Researcher: What is the target, and where does the binder sit?

Modeller: It is a DUF2384 domain-containing protein from an unclassified Pseudoalteromonas, possibly just one domain of it. The site spans an N-terminal loop, a central helix and loop, and the C-terminal helix. All structures and binding outcomes here are predictions, with no measured affinities behind them.

Researcher: The target sequence is: MRSVKMTNRKSKISNYDFMKIISNARVTKKSSPLEVINFIHMGVTINDLFKFANAIECDIDLITRALNTTKRKLISNSGARLNKQLSENAVEIARLTTIAMEYFADLKEWNEWLDKVHTQFNDKTPRSFIGSIRGRELIEQTIYSLKSQAILTIHQL

The starting minibinder, our first incumbent, is: ETAFERLAERLRGKSLEEKLEIVRALLERLFYRAQNDPRSGYPSRSFAILVAELYARLRRRLRRERQ

Predicted complex (target, then binder):
């Protein structure tokens, strides 16, 4: 693309890695499953959870709702790190969002897509399913289908 | 509808020259936006690559038609 020099102008087009953000770089999207498991056992810090929410342009309340908890419970004196179950779910949302950004144009589109009803989500929003393992599987499968269709469309246009 | 789906629909039925201009303009907007809006997050690199691949394919088709 010689008329459009996307990489040569210190472009701010993002190679998103929310695994890196939610873990303060202890893991990345390329980390092995064992490395991710070890991080989950250490626990996501509350600060990094808030950084993650901000990085995906999402109100912290939407994240805590997906985790089936509240901001108030997280800010309590119980500790600076989420427990293992909450950490695993938060990391899985970060992984899913990293995969989503392989197709969606920007985070605004991703968030809007999550908030629209879709027939394949039983006329509910994908966001209403993001808190469960099966819900995230359905969202991931849908993203893969969208990516595959886009490649076919490029060849047909 | 996703951004890619809207782009594909807009291109449907257009001439090759029109398709190229639409896709070129989009690539320029993606680059410009990345420079000017740091708070809302930047366009995804993967999405920009999809659009760039479409542009390259359309350019190859135009070159063949002009030979």
């Amino acid at each position: 693309m010689r008329s459009v020099k996307m990489t040569n102008r210190k472009s701010k087009i993002s190679n998103y890695d929310f695994m890196k953000i939610i873990s303060n770089a202890r893991v990345t999207k390329k980390s092995s499953p064992l490395e991710v498991i070890n991080f989950i056992h250490m626990g996501v810090t509350i600060n990094d959870l808030f950084k993650f929410a901000n990085a995906i342009e999402c109100d912290i309340d939407l994240i805590t709702r997906a985790l089936n908890t509240t901001k108030r419970k997280l800010i309590s004196n119980s500790g600076a790190r989420l427990n293992k179950q909450l950490s695993e779910n938060a990391v899985e949302i970060a992984r899913l969002t990293t995969i989503a950004m392989e197709y969606f144009a920007d985070l605004k589109e991703w968030n809007e897509w999550l908030d629209k009803v879709h027939t394949q989500f039983n006329d509910k929003t994908p966001r209403s399913f993001i808190g469960s393992i099966r819900g995230r599987e359905l969202i991931e499968q849908t993203i893969y289908s969208l990516k595959s269709q886009a490649i076919l469309t490029i060849h047909q246009l | 509808e996703t951004a890619f789906e809207r782009l594909a629909e807009r291109l449907r039925g257009k001439s090759l020259e029109e398709k190229l201009e639409i896709v070129r303009a989009l690539l320029e907007r993606l680059f410009y936006r990345a420079q000017n809006d740091p708070r809302s997050g930047y366009p995804s690199r993967s999405f920009a690559i999809l659009v760039a691949e479409l542009y390259a394919r359309l350019r190859r088709r135009l070159r063949r038609e002009r030979q």

What does R45E do in the binder?

Modeller: It scores about level with the incumbent. Like Arg45, at the start of helix 3, the glutamate rests against target Ile13 and Asn15 and forms a backbone hydrogen bond with Ser14. Neither interaction seems to need a positive charge.

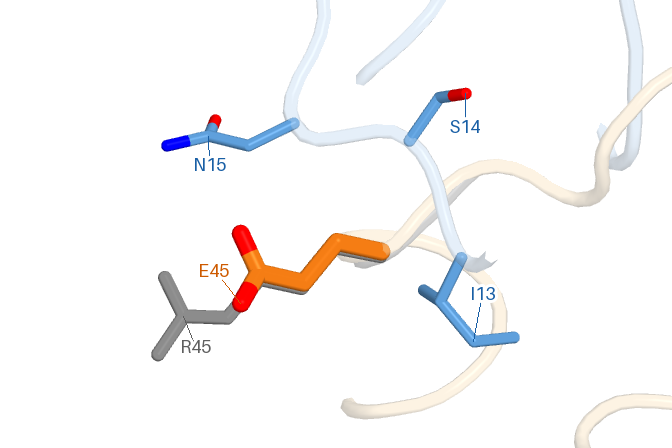
R45E beside target Ile13, Ser14 and Asn15, with the old side chain gray, the new one orange and target residues blue. Each close-up shows one of several predicted models, with close polar atoms joined by dashes; the text follows the consensus of the predictions, so the two can differ.

Researcher: And A48L, further along that helix?

Modeller: Predicted binding is essentially unchanged. Both alanine and leucine touch target Ile13, so the extra bulk finds no new partner.

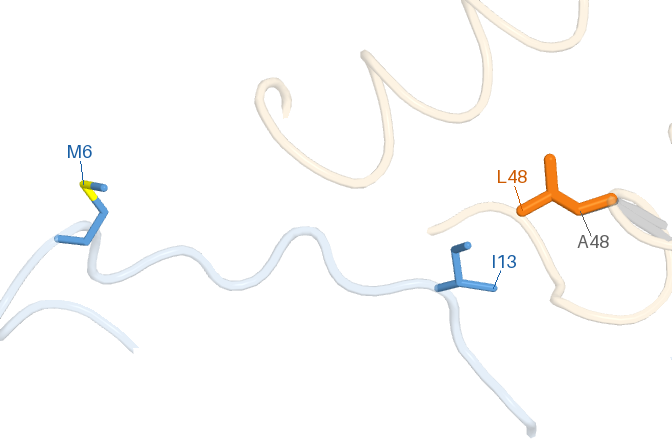
A48L with target Met6 and Ile13.

Researcher: What about F31L with Y42A?

Modeller: The pair comes out about even. In helix 2, Leu31 gives up the phenylalanine's contact with target Met6. In the following loop, Ala42 loses the tyrosine's packing against target Lys12 and Ile13 but keeps the backbone hydrogen bond to Tyr16.

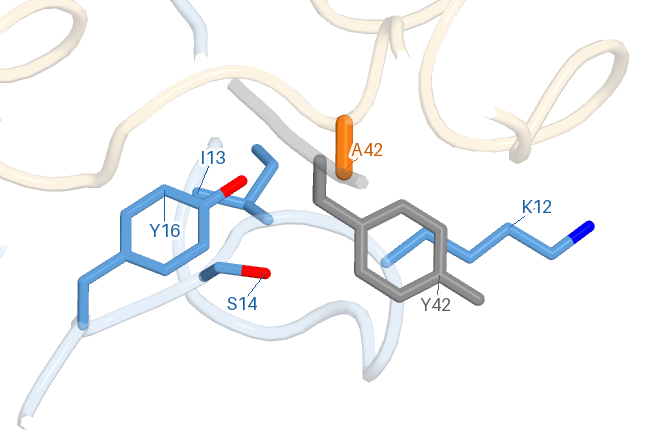
Y42A with target Lys12, Ile13, Ser14 and Tyr16.

Researcher: How do F31W and R33H fare together?

Modeller: They score far below the incumbent. Trp31 lies against target Asn8 and Ile13 instead of Met6, while His33 loses the loop arginine's salt bridge to target Asp106. Binder Phe47 also loses contact with target Phe104. Either substitution could be responsible.

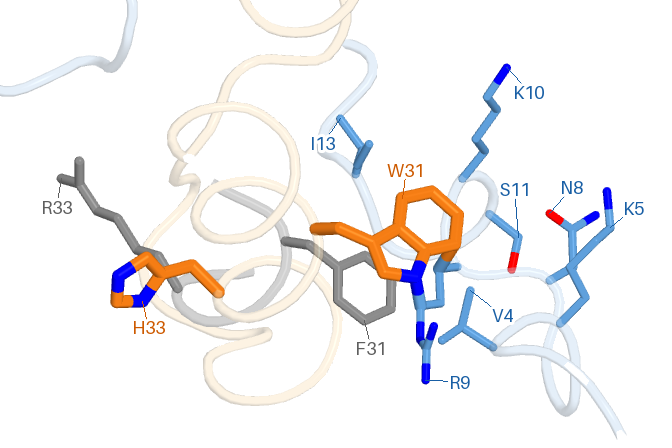
F31W and R33H near target Asn8, Lys10 and Ile13.

Researcher: K19I, in helix 2?

Modeller: It is expected to hurt badly, and the binder has no reliable placement. Lys19 only grazes target Leu157, so its contacts don't explain the drop.

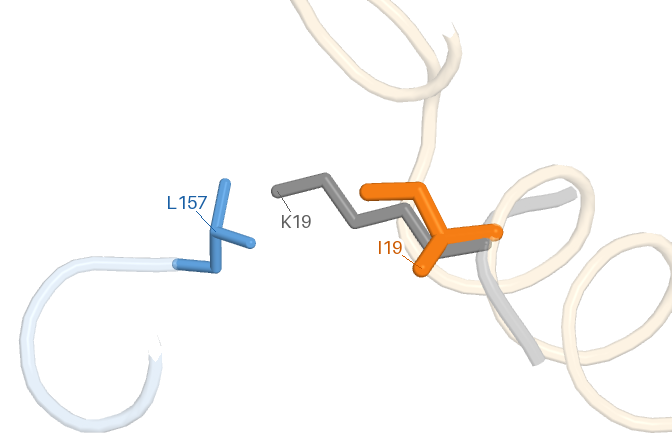
K19I, overlaid on the incumbent's pose, near target Leu157.

Researcher: Suppose we combine E5Q and R33E.

Modeller: Predicted binding is much weaker. Gln5, in helix 1, brushes target Tyr103 and Leu146 just as the glutamate does. Glu33 cannot form the salt bridge to target Asp106, and the Phe47 contact with target Phe104 disappears again. Both variants lacking Arg33 suffer, which suggests it matters, though neither isolates it.

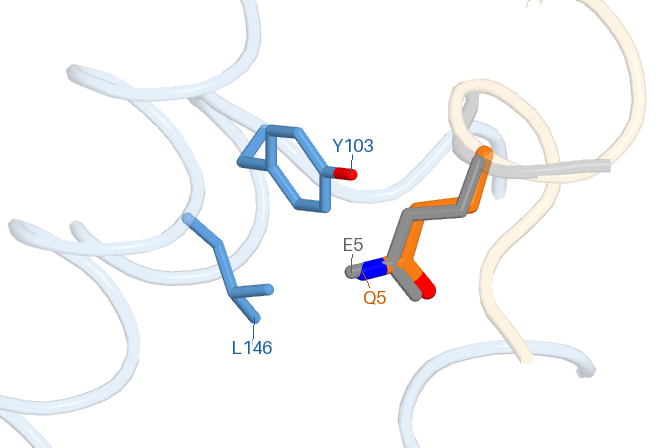
E5Q with target Tyr103 and Leu146.

Researcher: What happens with F47L?

Modeller: It is predicted to diminish binding sharply, leaving no dependable pose. Phe47, in helix 3, sits against target Phe104 and Ala105. Leucine is also hydrophobic, but may lack the broad, flat surface that suits this patch.

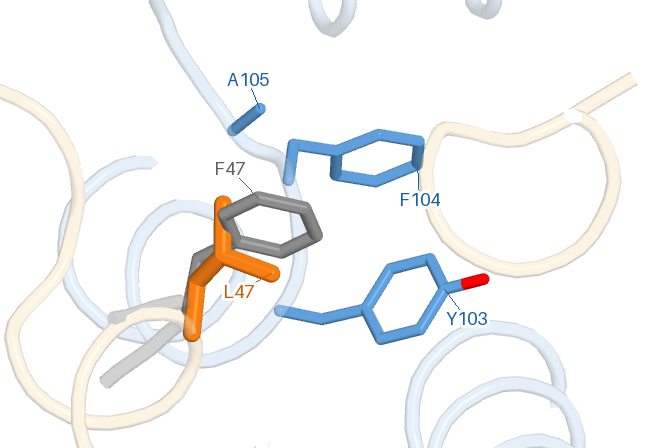
F47L with target Tyr103, Phe104 and Ala105.

Researcher: And T2R with R61I?

Modeller: That variant comes out far behind in the prediction, with its docking uncertain. Thr2 packs against and hydrogen-bonds to target Tyr103, while Arg61, late in helix 3, hydrogen-bonds to the backbone of target Leu157. Arginine may be too long for the first spot, and isoleucine's side chain cannot hydrogen-bond at the second. Their effects can't be separated.

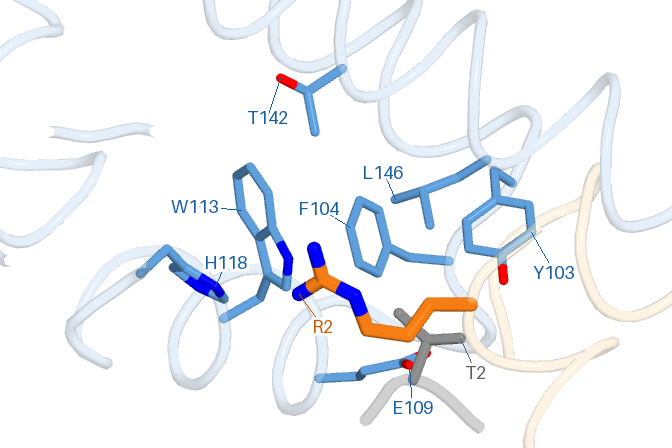
T2R, overlaid on the incumbent's pose, near target Tyr103, Phe104, Glu109 and Leu146.

Researcher: What does Y42A do alone?

Modeller: It scores above the incumbent and takes its place. Ala42 again keeps the backbone hydrogen bond to target Tyr16 and sheds the packing on Lys12 and Ile13. Lost contacts don't explain a gain, though the loop may settle more easily without the bulky tyrosine. The earlier tie suggests F31L offsets this benefit.

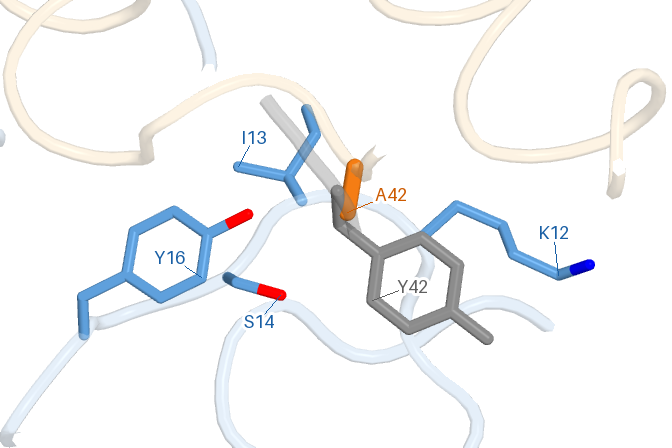
Y42A with target Lys12, Ile13, Ser14 and Tyr16.

Researcher: With Ala42 carried forward, what about E53M?

Modeller: The prediction hardly moves. Glu53, in helix 3, has no lasting target contact, and methionine merely skims target Ile151 and Ile154, probably too lightly to matter.

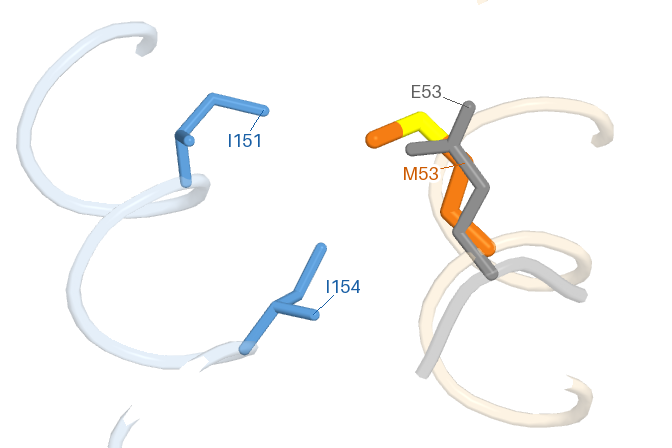
E53M with target Ile151 and Ile154.

Researcher: How about A8I with A42P?

Modeller: Together they are predicted to boost binding, and this variant becomes the incumbent. In helix 1, Ile8 packs against target Thr153, which alanine scarcely reaches. Pro42 keeps the backbone hydrogen bond to target Tyr16 and adds packing on Ser14 and Tyr16. Isoleucine may fill a gap and proline may steady the loop, but neither can be credited alone.

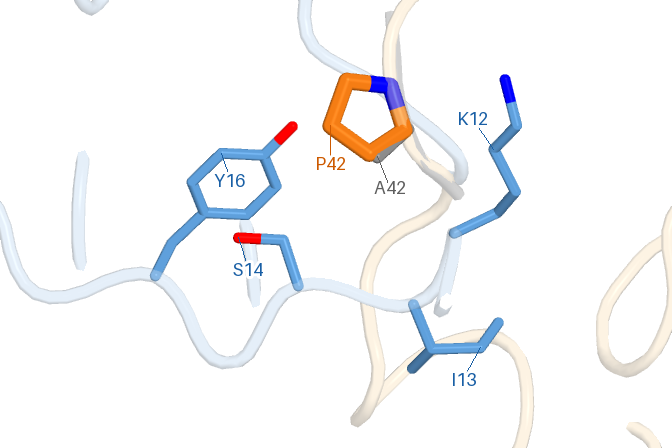
A42P with target Lys12, Ile13, Ser14 and Tyr16.

Researcher: Keeping Ile8 and Pro42, what does D37L do?

Modeller: It scores far below the incumbent, and no trustworthy pose emerges. Asp37 makes no steady target contact, so the contacts offer no explanation. Aspartates often stabilize turns, and this one may shape the binder's loop.

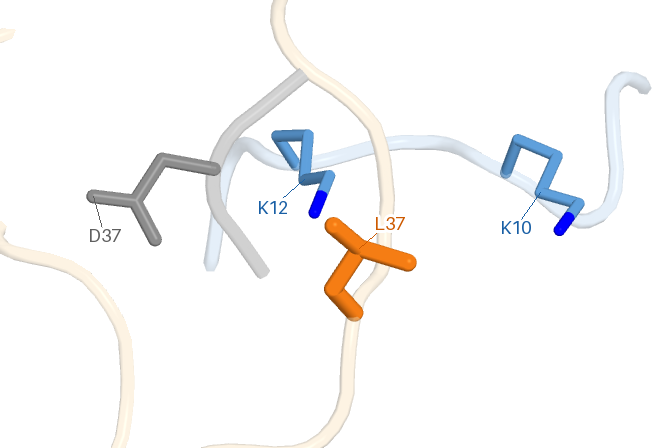
D37L, overlaid on the incumbent's pose, near target Lys10 and Lys12.

Researcher: And F47R?

Modeller: Predicted binding is far weaker, with the binder's position unresolved. A flexible, charged side chain replaces the ring lying on target Phe104 and Ala105. Since leucine also fares poorly, the aromatic shape seems to matter beyond hydrophobicity.

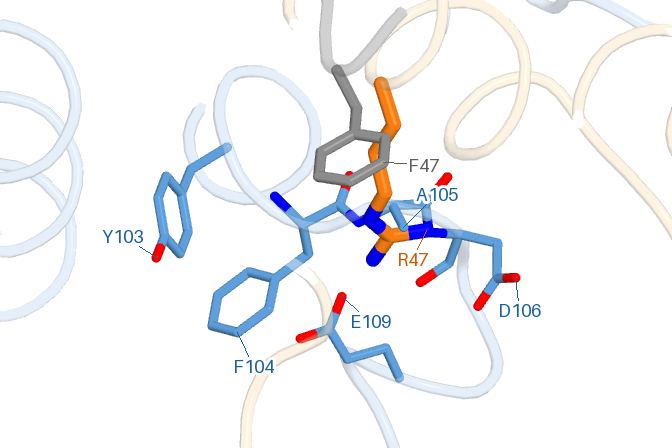
F47R, overlaid on the incumbent's pose, near target Phe104, Ala105, Asp106 and Glu109.

Researcher: L58Y, in helix 3?

Modeller: It is expected neither to help nor to hurt. Tyrosine leans on target Leu157 as leucine does, so this position appears to accept either shape.

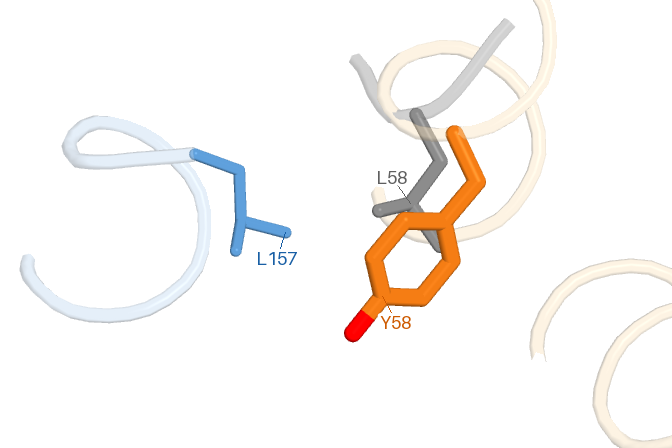
L58Y with target Leu157.

Researcher: What if D37L accompanies R45E?

Modeller: The combination comes out well behind in the prediction. Without a credible pose, Glu45 can't be said to keep the arginine's contacts with target Ile13, Ser14 and Asn15. R45E is neutral in the starting design, whereas D37L alone causes a large drop, so Leu37 is the likelier cause.

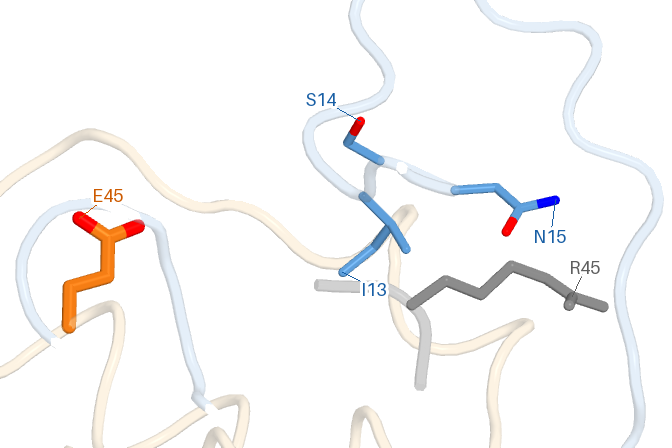
R45E, overlaid on the incumbent's pose, with target Ile13, Ser14 and Asn15.

Researcher: And R57F?

Modeller: It scores below the incumbent. Arg57, in helix 3, packs against target Ile154 and hydrogen-bonds to the backbone of His155. Phenylalanine touches Ile154, His155 and Leu157 but cannot make that bond, and the wider packing apparently fails to compensate.

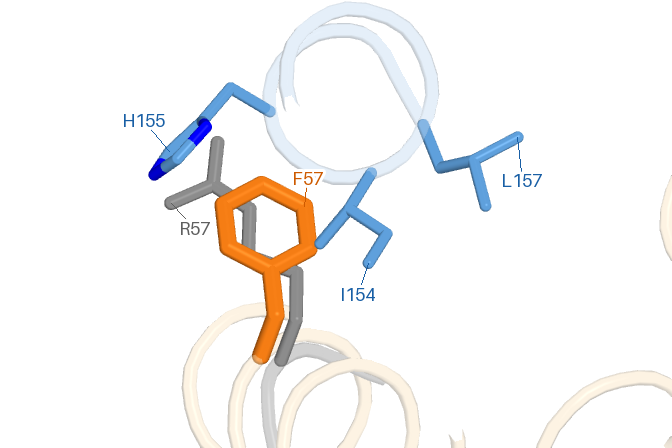
R57F with target Ile154, His155 and Leu157.

Researcher: Which design is best overall?

Modeller: The one carrying A8I and Y42P, the latter reached by way of alanine. It scores far above the start, with a confidently predicted interface.

Its sequence is: ETAFERLIERLRGKSLEEKLEIVRALLERLFYRAQNDPRSGPPSRSFAILVAELYARLRRRLRRERQ

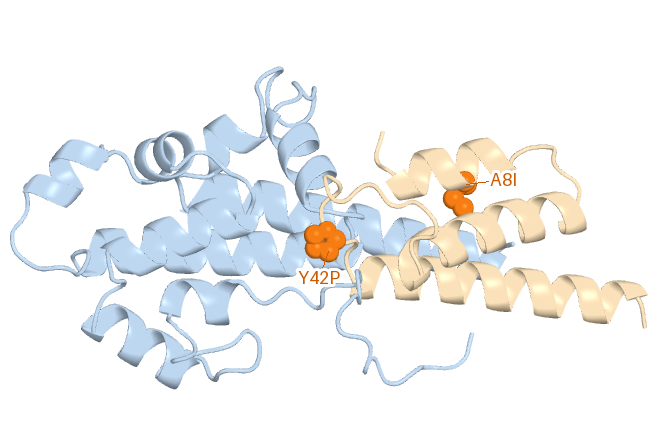
The final complex, with the target pale blue, the binder pale orange and side chains that differ from the start as orange spheres.

Researcher: So what does this target want from a binder?

Modeller: The predictions favor an aromatic Phe47 against target Phe104 and Ala105, and a compact residue at binder position 42, with proline there and Ile8 against target Thr153 as the best combination. Binder residues 42 to 45 make backbone hydrogen bonds to target Ser14, Tyr16 and Ala105.

Binder Thr2 and Phe4 cover target Tyr103, while Phe4, Leu50 and Leu54 provide hydrophobic packing around target Ile154. Position 57 appears to prefer a hydrogen-bond donor that reaches the backbone of target His155.

Binder positions 45, 48, 53 and 58 tolerate the substitutions tried. The predictions argue against leucine or arginine at 47, phenylalanine at 57, and the hydrophobic replacements of Lys19 and Asp37, even though those two hardly meet the target. Keeping Thr2, Arg33 and Arg61 is also prudent, although that evidence comes only from paired substitutions.